# Designing a minibinder for 2,5-dihydroxypyridine 5,6-dioxygenase

The target is a bacterial 2,5-dihydroxypyridine 5,6-dioxygenase.

Target sequence: MSLKDNAKNILINCLDAKPEETVLVVTDDSRFLIGQAIYEAANELGCESLLLRMKERNVSGEEPPKAVSEAMKWADIVICPTAKSLTHTNARIGAVKNNARVATMPGITEAMFENGAMTADYSAVELLTEKVSQLLDHASTARLEKDDCILTLDLKERNGIRSPGVYRHPGESGNLPSGEAYIAPNENGSDGEMIIDGSMVGIGKLDSPLHVKIENGKVREITGEKSELLSILLENDNNATLGELGIGTNEKAILSGIILEDEKVFGTVHIAFGTNTSFGGTNKADCHMDGIILKPTLYLDDTLVIKEGIFVIS

Starting binder sequence: DDDYDDDDDDDDDDFRRRRSDDSDESLLKLMAQLDEEMDDDSEKGGDARSMHDFYLRLLQRFQRKRE

Predicted complex (target, then binder):
């Protein structure tokens, strides 16, 4: 499907765009074709569509120009296909406070729009994400299996979090692409071994697996591809703490080494070492380092949820 | 697993321009990935200063291993 066709689907299904609403697209030089496609899609839906093109920011979190930030406050919908993230900017916060709904697309690529996570049926993503997050929310334990490795996680009194990529109401905001459900395991309650074979923060997409050993919630040993780079995790217990269990629910997400999309890959599980205080955990760390596990088997309590990468919940 | 890696002298490799070119591309990929991770980490409750310091140290380890 074309960039514009998929942009229409995103405006309808993720942002609930209505005719006559104002849609402001904020883009930069490197993402302009994506920005233009979203602008045109909003026009075809009957919205009042606006496009601002700015110089690319130098780092994620750098504020856009004041003229851009002021314009963002006065739209019903703001969409930011940019090379560097605007997610953690005063501009995005100000737009949300002024009742915009905002989708940020940091590092978005045309490939994500043509063949990747942005081509998903987000109604289906939302339905699956809701089912999985409810299972996480009610689960006391998780058992994750990959080959001969078993990892057990204590989930008692923690809440499942859904991230379906849907921002329908004034003041809602988040990233696109999306499609995951996740939870903060109890920080001392994870034990076992696991294989990480998709991608790993600090290394990228993996050509051969990493093996981790986890004792009382902390990674104590990491072996495999370039694992010496990850020894920094072993130096501090807070950084070593398994702080997230996540499940990808986007059938169109592709494993590429870009963590925003990698975490969303359908039927994968990710574990992250580090901070989790924003989603119900108690661990304050210097990092949040995700590892993606392909084709895992996952039990939540006695319920088989994923069998070798295939959802089997009814 | 080489017992003489402490003495493993890559003197034969001192003049390899190829390593420098590969290191530049790998470094750019790592820098881009870490920028995205710092943004994601802020959503998860991380402290921006400590995350910056951590990812800078990770980058420095990557550079040392690639040299």
């Amino acid at each position: 499907m074309s960039l514009k066709d998929n942009a229409k689907n995103i405006l309808i299904n993720c942002l609930d765009a209505k005719p006559e609403e104002t849609v402001l697209v904020v883009t930069d030089d490197s993402r302009f074709l994506i920005g233009q496609a979203i602008y045109e899609a909003a026009n075809e839906l009957g919205c009042e569509s606006l496009l601002l093109r700015m110089k690319e920011r130098n780092v994620s979190g750098e504020e856009p120009p004041k003229a851009v930030s002021e314009a963002m406050k006065w739209a019903d919908i703001v969409i930011c296909p940019t090379a560097k993230s605007l997610t953690h900017t005063n501009a995005r916060i100000g737009a949300v406070k002024n009742n915009a709904r905002v989708a940020t697309m940091p590092g978005i690529t045309e490939a994500m729009f043509e063949n990747g996570a942005m081509t998903a049926d987000y109604s289906a993503v939302e339905l699956l994400t809701e089912k999985v997050s409810q299972l996480l929310d009610h689960a006391s334990t998780a058992r994750l299996e990959k080959d001969d490795c078993i990892l057990t996680l204590d989930l008692k009194e923690r809440n499942g979090i859904r991230s379906p990529g849907v921002y329908r109401h004034p003041g809602e905001s988040g990233n696109l692409p999306s499609g995951e459900a996740y939870i903060a395991p109890n920080e001392n309650g994870s034990d076992g071994e696991m294989i990480i074979d998709g991608s790993m923060v600090g290394i990228g997409k993996l050509d051969s697996p990493l093996h981790v050993k986890i004792e009382n919630g902390k990674v104590r040993e990491i072996t495999g591809e370039k694992s010496e780079l990850l020894s920094i995790l072993l130096e501090n217990d807070n950084n070593a703490t398994l702080g997230e269990l996540g499940i990808g629910t986007n059938e169109k997400a592709i494993l590429s080494g870009i963590i925003l999309e990698d975490e969303k890959v359908f039927g994968t599980v990710h574990i992250a070492f580090g901070t989790n205080t924003s989603f119900g955990g108690t661990n304050k760390a210097d990092c949040h380092m995700d590892g993606i596990i392909l084709k895992p088997t996952l039990y939540l309590d006695d319920t088989l949820v994923i069998k070798e990468g295939i959802f089997v919940i009814s | 697993d080489d017992d003489y890696d402490d003495d493993d002298d890559d003197d034969d490799d001192d003049f390899r321009r190829r390593r420098s070119d590969d290191s530049d591309e790998s470094l750019l990929k790592l820098m881009a990935q870490l920028d995205e991770e710092m943004d994601d980490d802020s959503e998860k409750g991380g402290d921006a200063r400590s995350m910056h310091d951590f990812y800078l140290r990770l980058l420095q380890r990557f550079q040392r291993k690639r040299e």

All structures and binding effects described here are computed, not measured.

## D12V

D12V, in the binder's first helix, leaves predicted affinity essentially unchanged. Neither version settles reliably on the target, so there are no contacts to interpret. The starting design remains the parent sequence, the one against which mutants are compared.

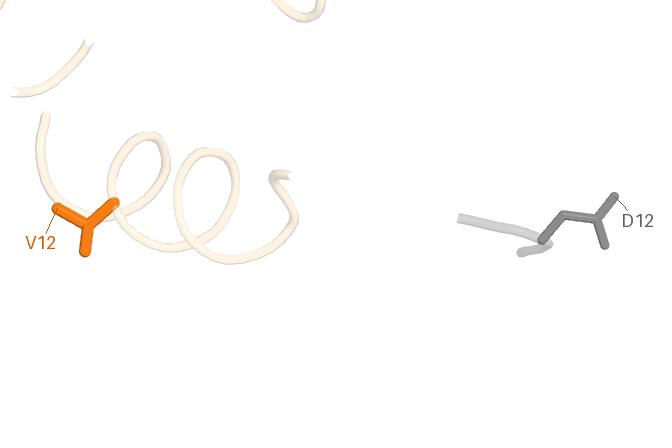
D12V with the old binder overlaid on the new pose, old side chain gray and new orange; target residues, blue in close-ups, are too distant to appear. Here and below, any dashes link polar atoms that lie close in one sampled model; the text follows the consensus of the predictions, so the two can differ.

## E37N/H52F/L58I

This mutant performs about the same as the parent sequence in silico. With one mutation in the first helix and two in the second, the binder's placement is still uncertain, and none is kept.

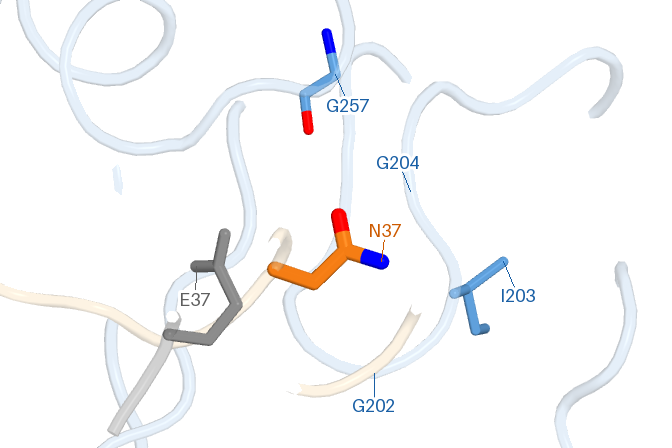
E37N with the old binder overlaid on the new pose, beside target G202, I203, G204 and G257.

## E37N/D41V/M51Y

Predicted affinity rises sharply, and a defined pose emerges. Binder N37 rests against target V201 and hydrogen-bonds to the backbone of target H288. Binder V41 lies against target C287 and H288, while Y51, in the second helix, only grazes target D286 and C287.

Replacing two carboxylates with neutral groups plausibly makes this stretch easier to bury. No single mutation can take the credit, although E37N was not enough in the previous combination. This mutant becomes the parent sequence.

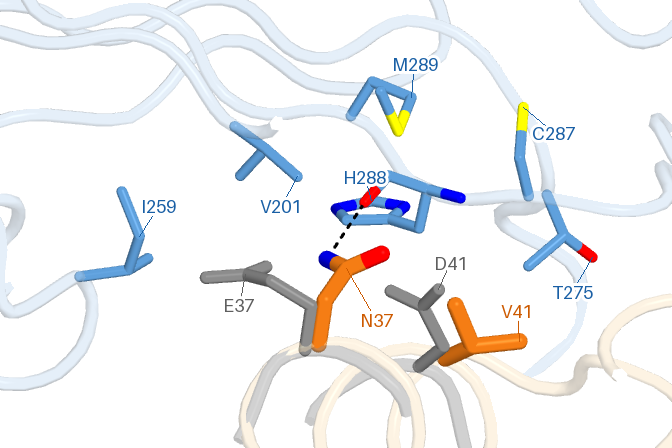
E37N and D41V with target V201, I259, C287 and H288.

## S42K

S42K is computed to be favorable. Serine and lysine both contact target H88 from the first helix, but neighboring binder E43 now gains a hydrogen bond to that histidine. The longer side chain may help by settling the local geometry. K42 is carried forward.

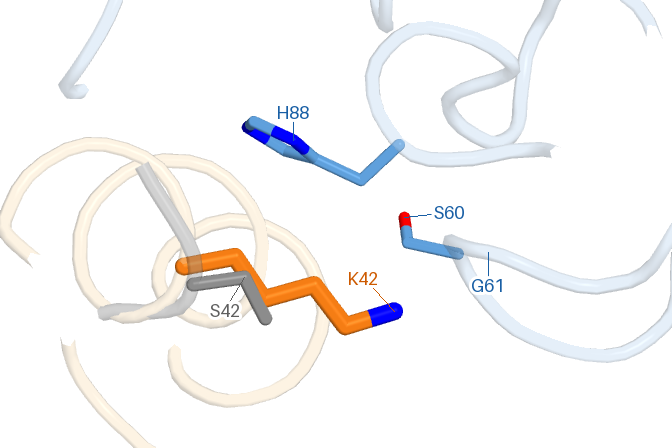
S42K with target S60, G61 and H88.

## K44R

Predicted affinity holds steady with K44R. Binder K44, at the end of the first helix, lies against target Y182, F279 and H288, forms a salt bridge with E244, and hydrogen-bonds through its backbone to T277 and S278. Arginine preserves all this and also reaches target E180 and T275. The added salt bridge brings no evident benefit, perhaps because burying charges costs solvation energy. Lysine stays.

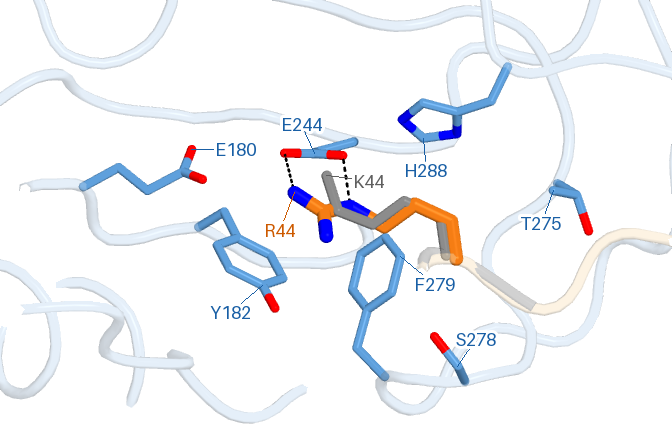
K44R with target E180, Y182, E244, F279 and H288.

## S26E/Q33N/M38Y

Predicted affinity increases with these three first-helix mutations. Binder M38 only brushed target S60, whereas Y38 lies against both S60 and G61; a flat ring may suit a loop where glycine leaves the backbone exposed. Binder N33 keeps glutamine's hydrogen bond to the target G202 backbone but loses the one to I203. Position 26 has no persistent partner either way. Their contributions cannot be separated, and all three join the parent sequence.

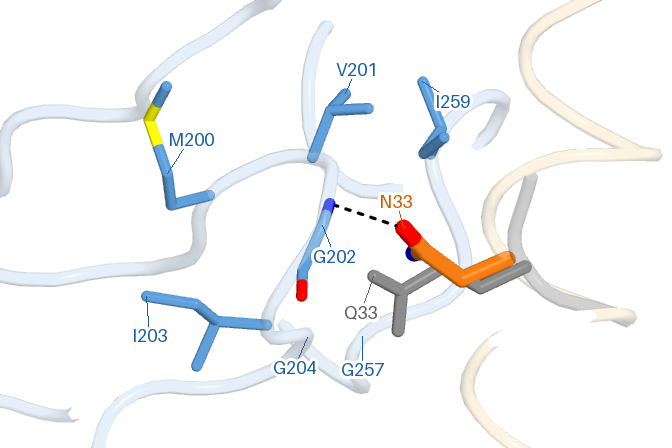
Q33N with target V201, G202, I203 and G204.

## K29R/L30F/K44R

This mutant underperforms in silico and is dropped. Binder position 29 stays clear of the target, F30 touches target G202 as leucine did, and R44 again pairs with target E180 and E244. These contacts offer no clear explanation, though K44R was neutral alone, which directs suspicion toward the other two mutations.

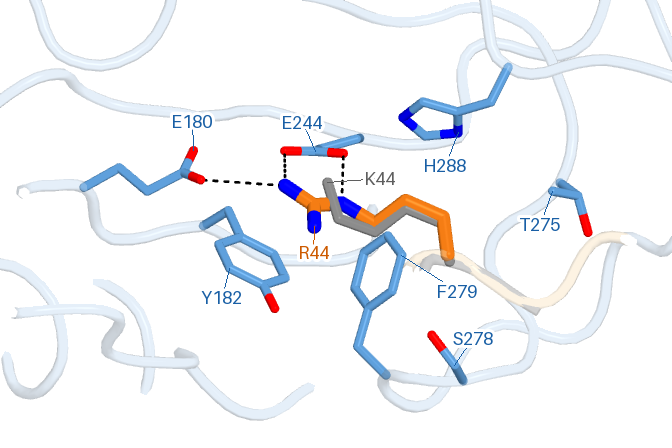
K44R with target E180, Y182, E244 and S278.

## F54I/R61M/K65D

Predicted affinity falls steeply with these second-helix mutations. Binder F54 spans target I232, D286, C287 and M289, but the smaller isoleucine reaches only I232 and D286. Binder R61 lies along target I232, hydrogen-bonds to S231 and forms a salt bridge with E235; methionine trades these for contact with L229. Binder K65 lightly touches target K226 and E228, and aspartate there puts a negative charge beside E228.

Reduced packing, a lost salt bridge and repulsion could each contribute. The parent sequence is retained.

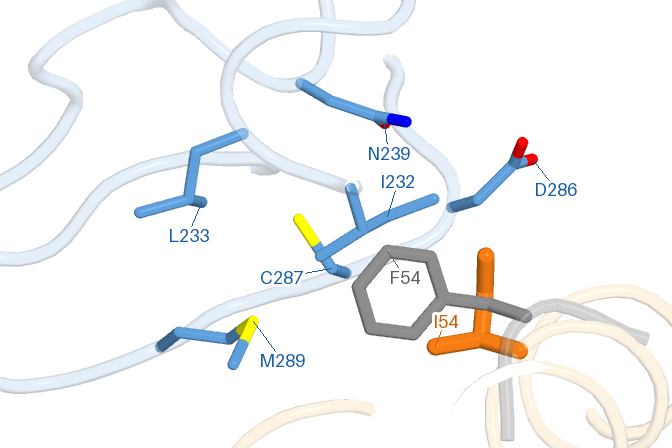
F54I with target I232, D286, C287 and M289.

## K44M/G45N/L58S

The combination is computed to be strongly unfavorable, and the pose shifts. Uncharged binder M44 loses the salt bridge to target E244, the aromatic contacts and the backbone hydrogen bonds, merely skimming target T275 and S278. In the binder's loop, N45 loses glycine's backbone hydrogen bond to target T277. Binder L58 covers target L229 and I232, whereas the small, polar serine touches L233 instead.

Two separate anchoring regions are probably weakened at once. None of these mutations is kept.

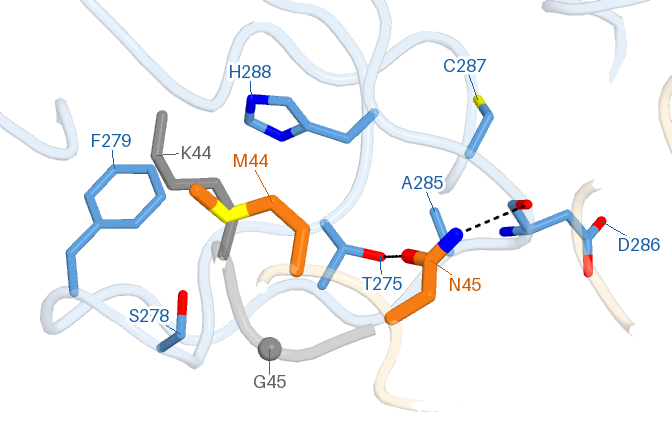
K44M and G45N with target T275, S278, F279 and H288.

## L30F

With L30F alone, predicted affinity decreases. The ring keeps leucine's contact with target G202 and adds L229, but binder E36 loses its packing against target I258 and I259 and its hydrogen bond to the L260 backbone. The bulkier residue may nudge the first helix out of place. This mutation could also account for the K29R/L30F/K44R result. Leucine stays.

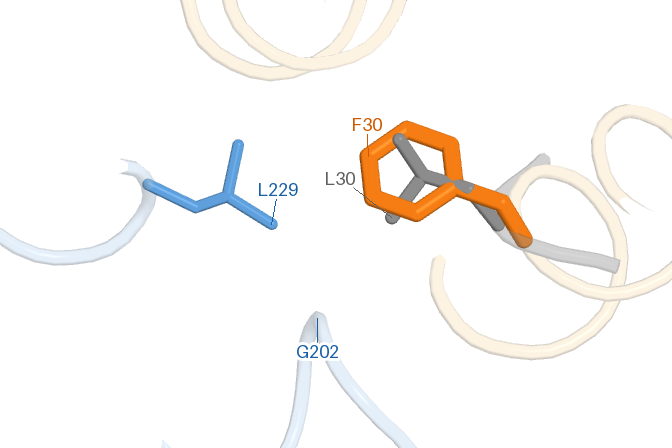
L30F with target G202 and L229.

## R16L

R16L makes no appreciable difference in silico. This part of the binder's first helix has no lasting contact with the target with either residue, which probably explains the indifference. The parent sequence is unchanged.

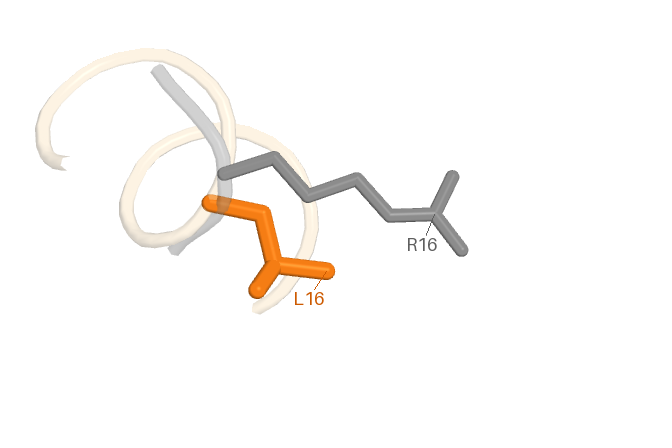
R16L with the old binder overlaid on the new pose and no target residue near enough to draw.

## N33Q/Y38Q/L58S

Predicted affinity drops a long way. Binder Q33 regains the hydrogen bond to the target I203 backbone, but Q38 contacts only target S60, giving up G61. Binder S58 again leaves target L229 and I232 for L233, and binder E36 loses contact with target I258 and I259. New hydrogen bonds from binder D39 and E43, to target N175 and Y182 respectively, do not compensate.

Both mutants containing L58S fare badly, suggesting a need for hydrophobic bulk there, though it is never tested alone. This mutant is discarded.

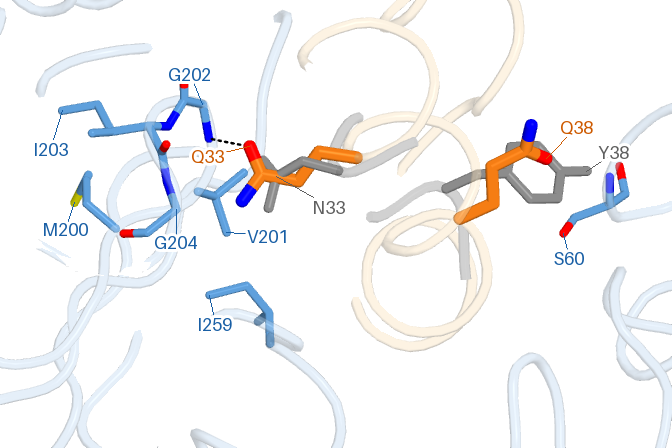
N33Q and Y38Q with target S60, G202 and I203.

## L30H

L30H is computed to be unfavorable, so leucine stays. Histidine hydrogen-bonds to the target G202 backbone and touches I203, while binder E36 loses the same contacts as with L30F. Both a polar and a nonpolar ring underperform here, suggesting that leucine's shape fits better.

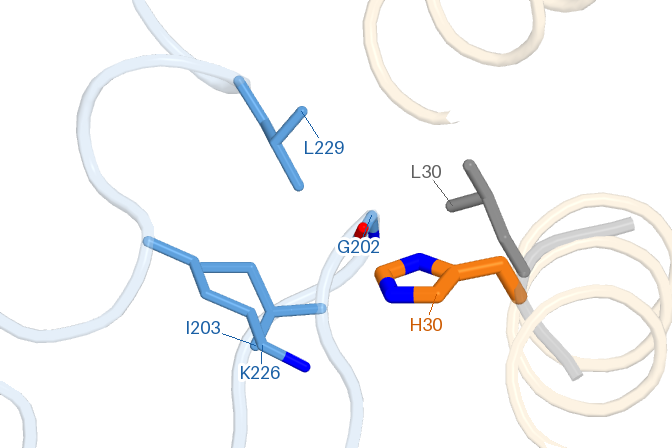
L30H with target G202, I203, K226 and L229.

## K29R/K44R/H52F

Predicted affinity is about level with the parent sequence, which is retained. Binder positions 29 and 52 make no sustained target contact, and R44 keeps lysine's interactions while adding target E180.

Binder E36 also loses its contacts with target I258, I259 and L260, here without an evident penalty. That loss alone therefore may not explain the results at position 30.

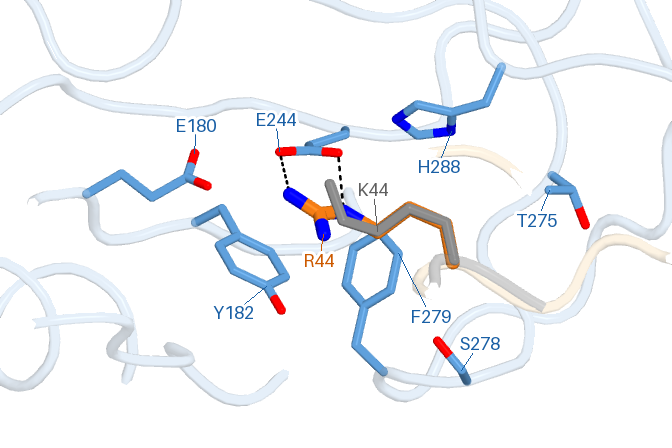
K44R with target E180, Y182, E244 and T275.

## K65R

K65R is computed to be neutral and is not adopted. Where lysine only grazed the target, arginine lies against target E228 and L229 and forms a salt bridge with E228. Meanwhile, binder L58 loses contact with target I232, so gain and loss may cancel.

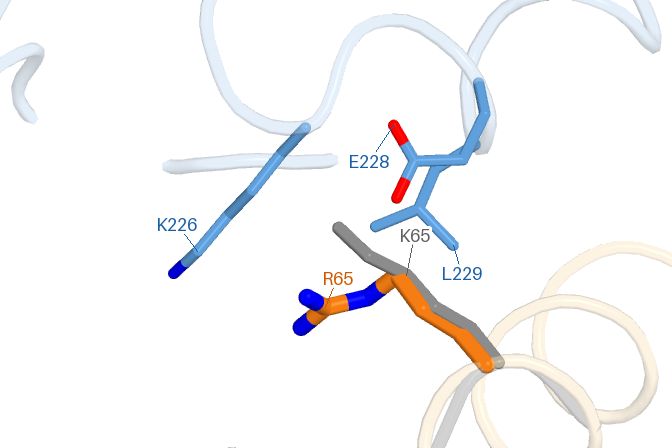
K65R with target K226, E228 and L229.

## What the predictions favor

The best design carries S26E/Q33N/E37N/M38Y/D41V/S42K/M51Y and far outperforms the starting binder in silico.

Final binder sequence: DDDYDDDDDDDDDDFRRRRSDDSDEELLKLMANLDENYDDVKEKGGDARSYHDFYLRLLQRFQRKRE

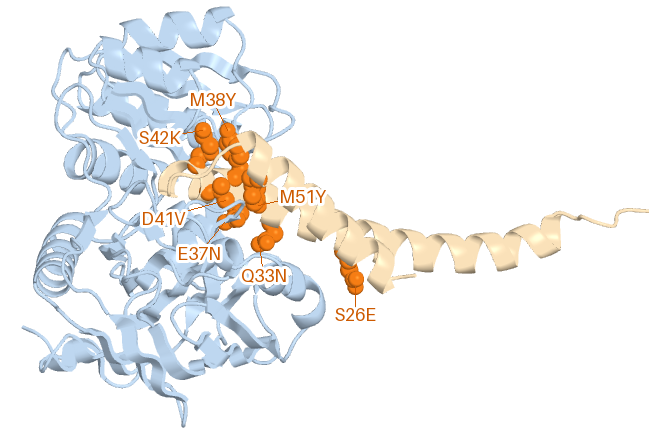
The final complex, with the target pale blue, the binder pale orange and side chains that differ from the start as orange spheres.

Along the binder's first helix, the predictions favor leucine at 30 beside target G202, a neutral hydrogen-bonding residue at 37 near target V201 and H288, and a small hydrophobe at 41 against target C287 and H288. Tyrosine at 38 covers target S60 and G61, and lysine suits 42 beside target H88. Position 44 appears to need a long, positive side chain that reaches target E244 among aromatic residues. Lysine or arginine serves, followed by G45, whose backbone hydrogen-bonds to target T277.

On the second helix, the predictions favor an aromatic residue at 54 and a hydrophobe at 58, covering target L229, I232 and M289, with arginine at 61 facing target E235. Apart from those at 30 and 42 and the interchangeability of lysine and arginine at 44, these preferences rest on combined mutations.

Avoid phenylalanine or histidine at binder position 30 and, more tentatively, acidic residues at 37, 41 or 65, loss of charge at 44 or 61, and smaller side chains at 38, 54 or 58. Extra salt bridges at 44 or 65 bring no predicted gain.